# Mutating a minibinder against ribonuclease VapC

The target is ribonuclease VapC from Actinomycetota.

Target sequence: MEPVTTRLDEFRGRRVYLDANVLIYFLDGTPKRALEAAAVLQAAADGVFGAVTGNAAVAEVMVGPYRSGDPLVIRAVREFFRQSRLLEVLSHSSAMFDDAAMLRATQEMPFIDALHIATAASAGCDAIITNDKRMRPALGVEVVPLRSISA

Starting binder: GLEELREKMEEIGEGFKERAEKFLASGSDDEDEFGDLIASIVYDRAEALKVLKEYIEEDEELVYELAKYLKDVMLDAMKELA

Predicted structure:
């Protein structure tokens, strides 16, 4: 068995948390960013790994649609997340918020990034795919830059 | 080749429009059917983008043009559904 041409095969059989910026790039990014994000989503659709996100990431994604003021775009994006069978969307427990507070206090990462990490860890994810450079690996969760996957 | 790639992507984009039009014509207000339609379009676009990426070294400009087209037609289909 040889290394694959993409990092996506490294995740085979694992659960991987997708940060909001991956989803935003897929839905409304430049062509280059959309192609990078689509590879991730298609790998999950092909069964390479289990894709997970959280309601906090969905909220981050929805900011753009709400800024547009277009109720049709708002409804469509919301329904995508509600009906998606290939992207598990998790609620956030009190324990996840508490872990996020601890990470915020001890690692100086932004609170929202800490919440993503805590949620990923709680869900058994050992990796988060993101382009956020401020996010730090913690709680057994690796931080994987989206750009590193397309190489 | 590249002419076949363009034709395939345009066919996929027309498929988004056709599904949206059929859903509207059906008069359905079923949230599950709407969500299934949205998901089918979004994931079909994801698969199309994966195919496009394989051609990036051959004609980067065409790939980006078609990726933009697929985004535009997906968003247009979503706008028509409401």
């Amino acid at each position: 068995m040889e290394p694959v041409t993409t990092r996506l095969d490294e995740f085979r059989g694992r659960r991987v948390y997708l940060d909001a910026n991956v989803l935003i790039y897929f839905l409304d990014g430049t062509p280059k960013r959309a192609l990078e994000a689509a590879a991730v989503l298609q790998a999950a659709a092909d069964g390479v790994f289990g894709a997970v996100t959280g309601n906090a990431a969905v909220a981050e994604v929805m900011v753009g649609p709400y800024r547009s003021g277009d109720p049709l775009v708002i409804r469509a994006v919301r329904e995508f997340f509600r009906q998606s069978r290939l992207l598990e969307v998790l609620s956030h427990s009190s324990a996840m918020f508490d872990d996020a507070a601890m990470l915020r206090a001890t690692q100086e990462m932004p609170f929202i990034d800490a919440l993503h990490i805590a949620t990923a860890a709680s869900a058994g994810c050992d990796a988060i795919i993101t382009n956020d450079k401020r996010m730090r690996p913690a709680l057994g969760v690796e931080v994987v830059p989206l750009r590193s996957i397309s190489a | 080749g590249l002419e076949e790639l363009r034709e395939k992507m345009e066919e996929i984009g027309e498929g988004f429009k056709e599904r949206a039009e059929k859903f509207l014509a059906s008069g359905s207000d079923d949230e599950d059917e709407f969500g299934d339609l949205i998901a089918s379009i979004v994931y079909d676009r994801a698969e199309a983008l994966k195919v496009l990426k394989e051609y990036i070294e051959e004609d980067e400009e065409l790939v980006y043009e078609l990726a933009k087209y697929l985004k535009d037609v997906m968003l247009d289909a979503m706008k028509e559904l409401a």

The structures and binding effects here are computed predictions, so experiments might show something different.

## Round 1: A46R

Introduced into the binder, A46R sharply lowers predicted affinity. A46, in the binder's second helix, rests against target F26. With arginine there, the binder has no reliable placement, possibly because a charged group fits poorly beside this hydrophobic surface. The parent sequence stays.

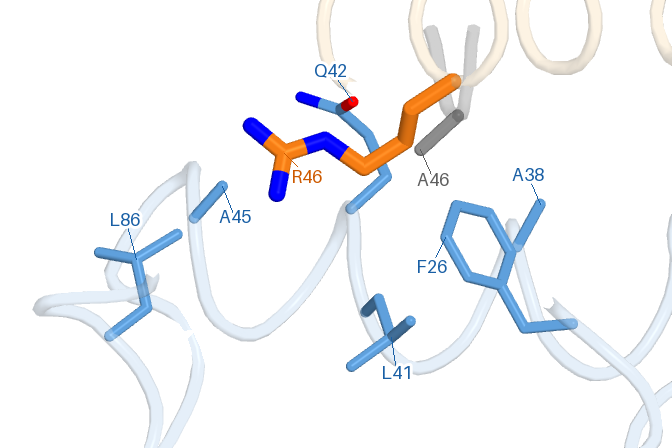
A46R near target F26, L41 and Q42, with the old side chain gray, the new one orange and target residues blue. In every panel, a dashed line is a polar contact in that particular model; the text goes by what most predictions agree on, which may be fewer bonds.

## Round 2: A46M

A46M is a predicted improvement on the parent sequence and is carried forward. Methionine keeps the contact with target F26 and extends to L41 and Q42, while binder L49 also reaches F26. A long, flexible, nonpolar chain probably fills space that alanine leaves empty. That seems to outweigh losses elsewhere, including hydrogen bonds to target Q83 and S84.

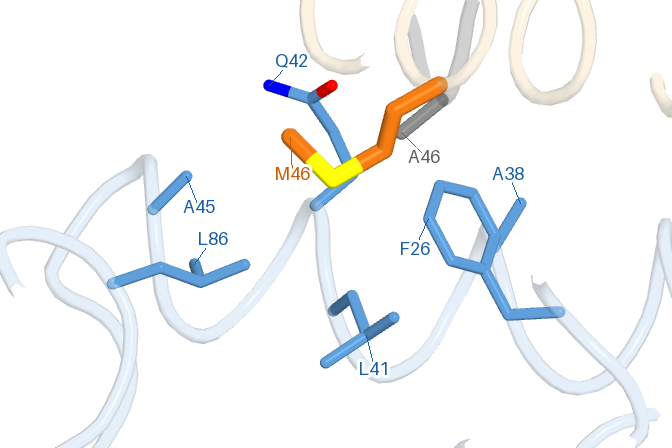
A46M beside target F26, L41 and Q42.

## Round 3: E31P+A39N

With E31P+A39N, modelled association improves greatly, and both mutations join the parent sequence. Binder E31, early in helix 2, forms a salt bridge with target R75 but sits near the like charge of E79. Proline only grazes that patch. Further along, N39 meets target F80, where alanine has no lasting contact. Relief of repulsion and added packing could each help, but their shares cannot be separated.

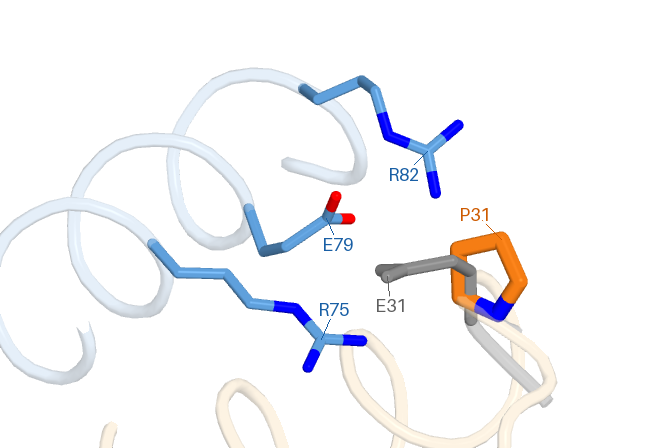
E31P with target R75, E79 and R82.

## Round 4: F34E

The F34E binder is predicted to bind far more weakly than the parent sequence and is dropped. In helix 2, F34 lies across target R75, A76 and E79. Glutamate keeps only R75, with which it forms a salt bridge. That pairing may be too little to offset placing a negative charge near E79.

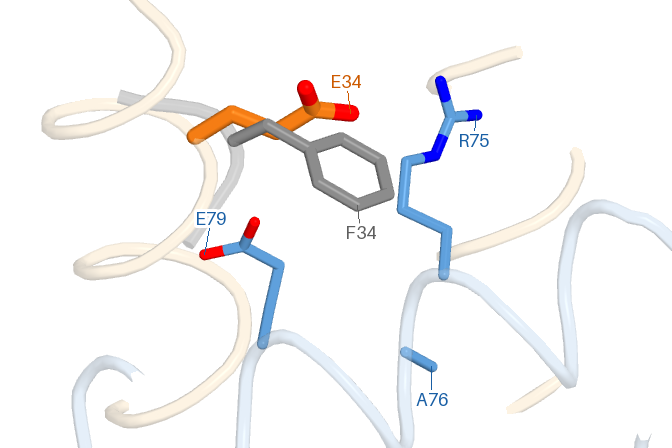
F34E with target R75, A76 and E79.

## Round 5: R45G

R45G severely compromises computed affinity and is discarded. Binder R45 donates a hydrogen bond to the backbone of target F26, whereas the glycine variant yields no trustworthy bound arrangement. Losing that bond is a likely cause, and glycine may also loosen helix 2.

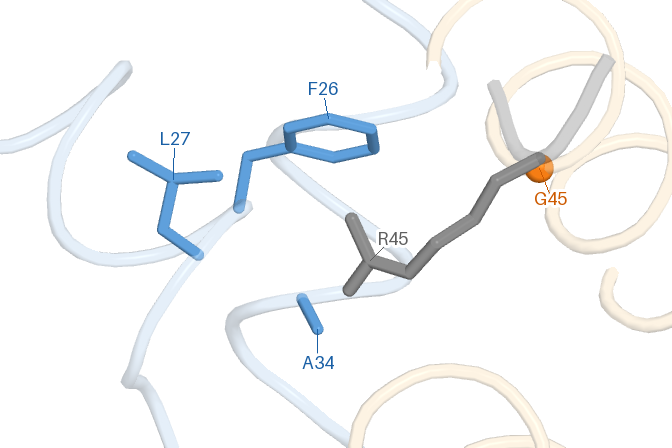
R45G near target F26, L27 and A34.

## Round 6: L49F

L49F marks a large predicted regression, so leucine stays. From helix 2, L49 nestles among target F26, A34, L35 and A38. Phenylalanine loses F26, and neighbouring binder residues M46 and K53 lose contacts too. The site appears to be selective for shape, with a rigid ring fitting less well than a branched chain.

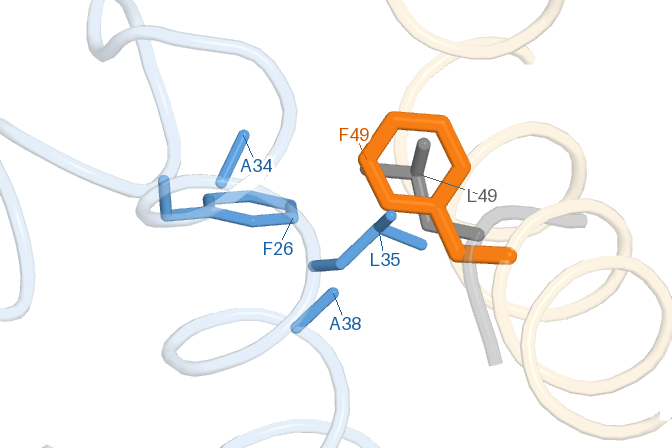
L49F among target F26, A34, L35 and A38.

## Round 7: L49R+K53S

With L49R+K53S, predicted association deteriorates badly, and neither is kept. In the parent sequence, L49 occupies its hydrophobic patch and K53, a turn along, touches target L35 and A39. The mutant cannot be placed with confidence. Burying a charge at 49 is a plausible problem, though shortening 53 may contribute.

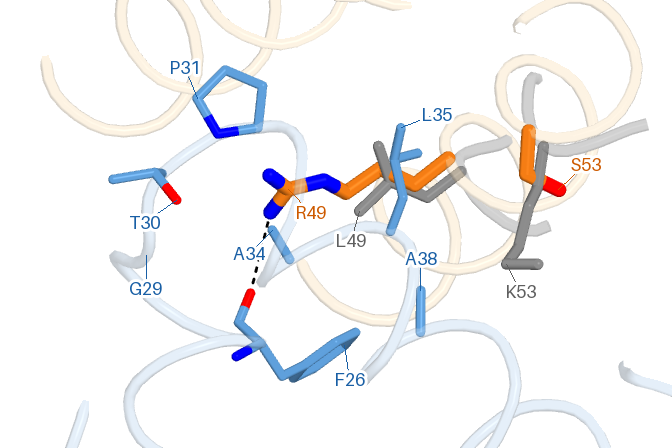
L49R+K53S with target F26, A34, L35 and A38.

## Round 8: A67L

The A67L binder is expected to bind much more weakly than the parent sequence and is set aside. A67, in binder helix 3, sits against target P31 and L35. Leucine touches only P31, and contacts along helix 2 rearrange, suggesting that the extra bulk shifts the whole binder.

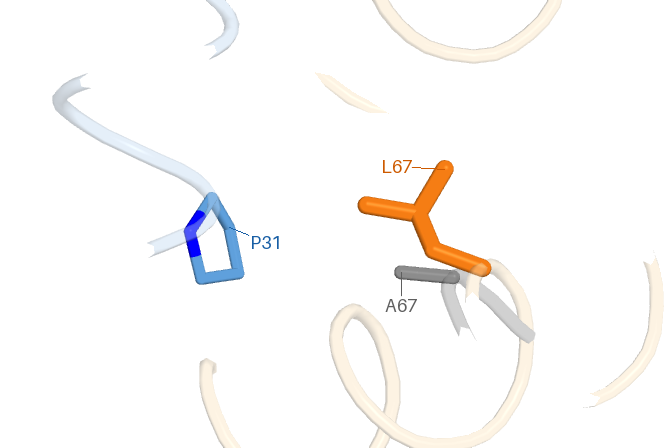
A67L beside target P31, with the old binder laid onto the new pose.

## Round 9: N39A+M46R

Introduced together, N39A+M46R give a far lower predicted affinity, and the parent sequence stands. Binder N39 contacts target F80, while M46 spans F26, A38, L41 and Q42. After the swap, no dependable complex emerges. This echoes round 1 and casts suspicion on arginine at 46, although the effect of N39A is not isolated.

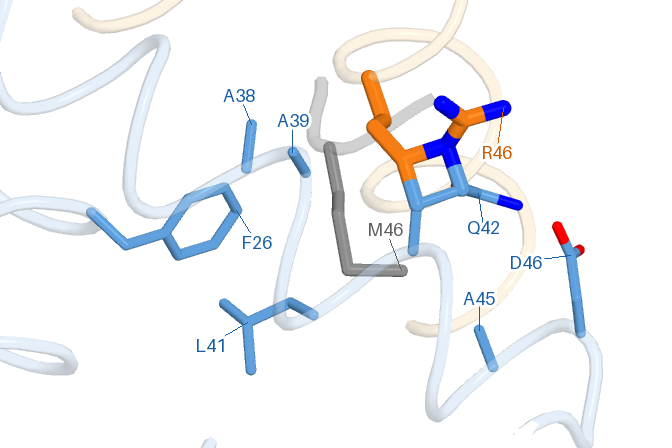
M46R among target F26, A38, L41 and Q42.

## Round 10: I38V+Y43F

I38V+Y43F is a predicted step back and is not retained. Both mutations trim helix 2 side chains. Valine keeps isoleucine's contact with target A76. Phenylalanine trades packing against target F80 for L86 and, lacking a hydroxyl, loses tyrosine's hydrogen bonds to the R85 and L86 backbone. Those bonds may explain the decline, but either mutation could be responsible.

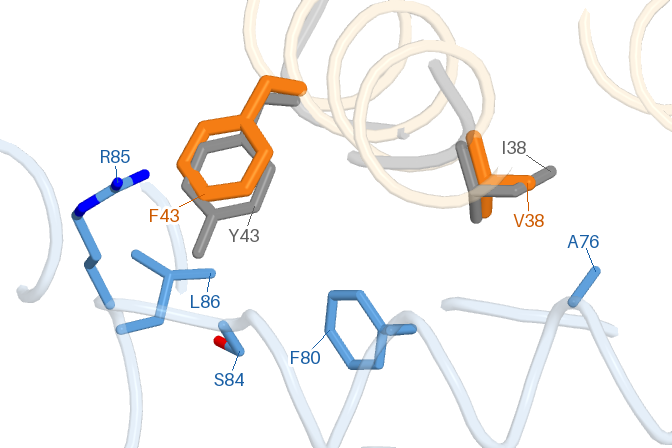
I38V+Y43F with target A76, F80, R85 and L86.

## Round 11: R45W

With R45W, modelled association falls steeply, so arginine remains. Tryptophan leans on target F26 but does not replace the hydrogen bond to its backbone, and binder L49 loses touch with F26. Since both glycine and tryptophan fare poorly, arginine's long reach and polar tip probably matter more than bulk.

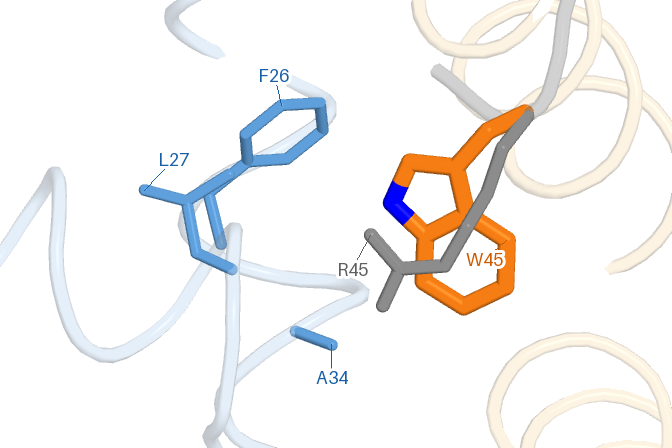
R45W near target F26, L27 and A34.

## Round 12: A67M

The A67M binder is computed to bind far more weakly than the parent sequence and is dropped. Methionine preserves alanine's contacts with target P31 and L35, yet binder M46, L49 and V63 lose target A38, A34 and L35, respectively. Even a flexible chain seems to prop this close junction apart.

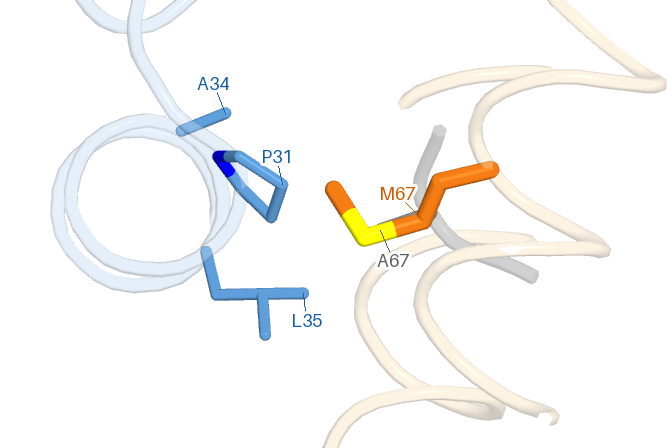
A67M with target P31, A34 and L35.

## Round 13: M78D

M78D greatly reduces predicted affinity and is not carried forward. Both side chains touch target A76 from binder helix 3, though binder K71 loses a hydrogen bond to the backbone of target D28. The contacts explain little here. One possible cost is stripping water from a carboxylate to set it against a nonpolar alanine.

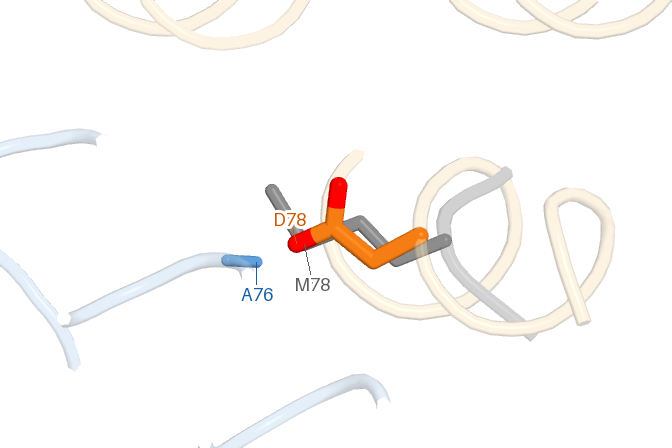
M78D beside target A76.

## Round 14: F34R

F34R is a predicted advance and enters the parent sequence. Arginine gives up phenylalanine's packing against target R75, A76 and E79, merely brushing E79. Elsewhere, binder D36 gains a salt bridge with target R85, and binder N39 bonds to the backbone of Q83 and R85, while a salt bridge to target R82 is among the losses.

Helix 2 may be settling more favorably against the target's loop. The contrast with F34E also suggests that positive charge suits the neighbourhood of E79 better than negative charge.

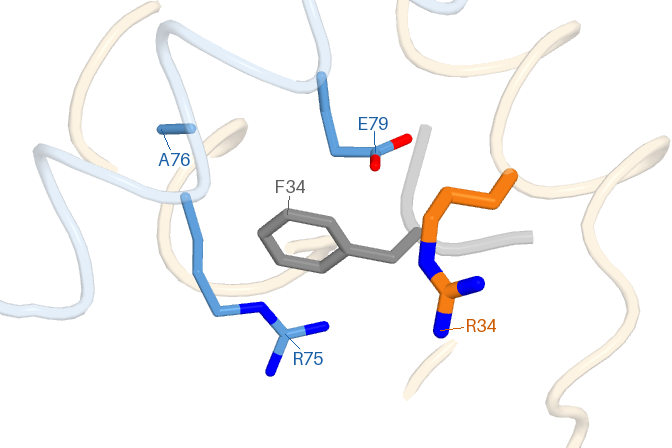
F34R with target R75, A76 and E79.

## Round 15: A67D

With A67D, predicted association worsens dramatically, and alanine stays. Aspartate touches target P31 just as alanine now does, so the contacts offer no explanation. Crowding would fit all three replacements at this position, with charge burial perhaps adding to the cost here.

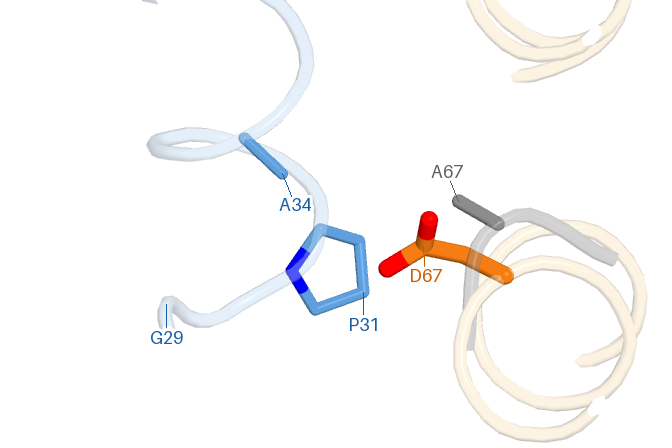
A67D near target G29, P31 and A34.

## Round 16: P31E+N39S

The P31E+N39S binder is predicted to bind more weakly than the parent sequence, and neither mutation is kept. Where proline skims target Q83, glutamate pairs with R82 but brings negative charge back near E79. Serine retains asparagine's hydrogen bond to the backbone of target Q83, yet loses both the bond and the packing with R85. Repulsion, shorter reach or both may be responsible.

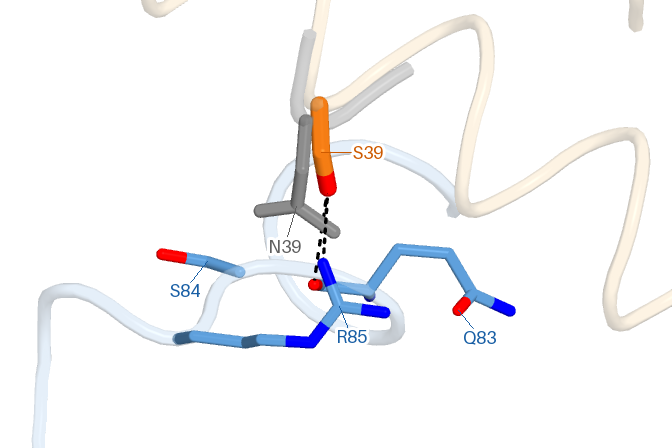
N39S beside target Q83, S84 and R85.

## The final design: E31P+F34R+A39N+A46M

The best design is the one from round 14. It is predicted to bind far better than the start, with a confidently modelled interface.

Final binder: GLEELREKMEEIGEGFKERAEKFLASGSDDPDERGDLINSIVYDRMEALKVLKEYIEEDEELVYELAKYLKDVMLDAMKELA

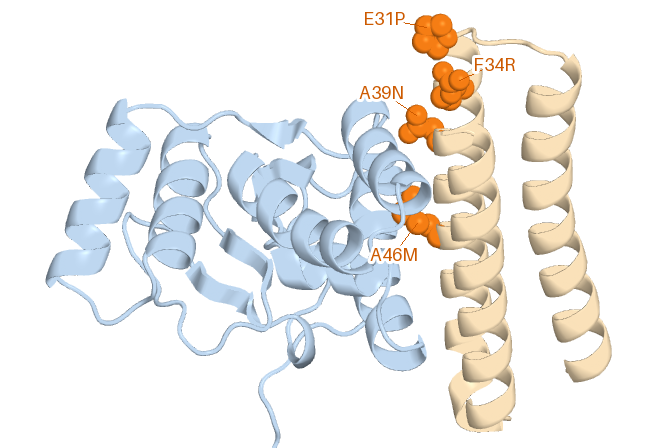
The whole final complex, with the target pale blue, the binder pale orange and the side chains of E31P+F34R+A39N+A46M as orange spheres.

## What this target wants

The predictions favor a nonpolar core on binder helix 2, facing target F26, L35, A38 and L41. Methionine suits position 46 and leucine suits 49, while arginine at 45 reaches the backbone of target F26. Arginine at 46, an aromatic ring at 45 or 49, and glycine at 45 are all disfavored.

Toward target Q83 and R85, the favored design uses polar contacts, with binder N39 bonding to the backbone and D36 forming a salt bridge. Near target E79, the predictions favor keeping acids away from binder positions 31 and 34, using proline and arginine instead. The evidence for 31 and 39 comes only from paired mutations.

On binder helix 3, the predictions favor methionine over aspartate at 78, opposite target A76. Position 67 is best left as a small alanine against target P31, since every larger side chain tried there, nonpolar or charged, is predicted to weaken binding severely.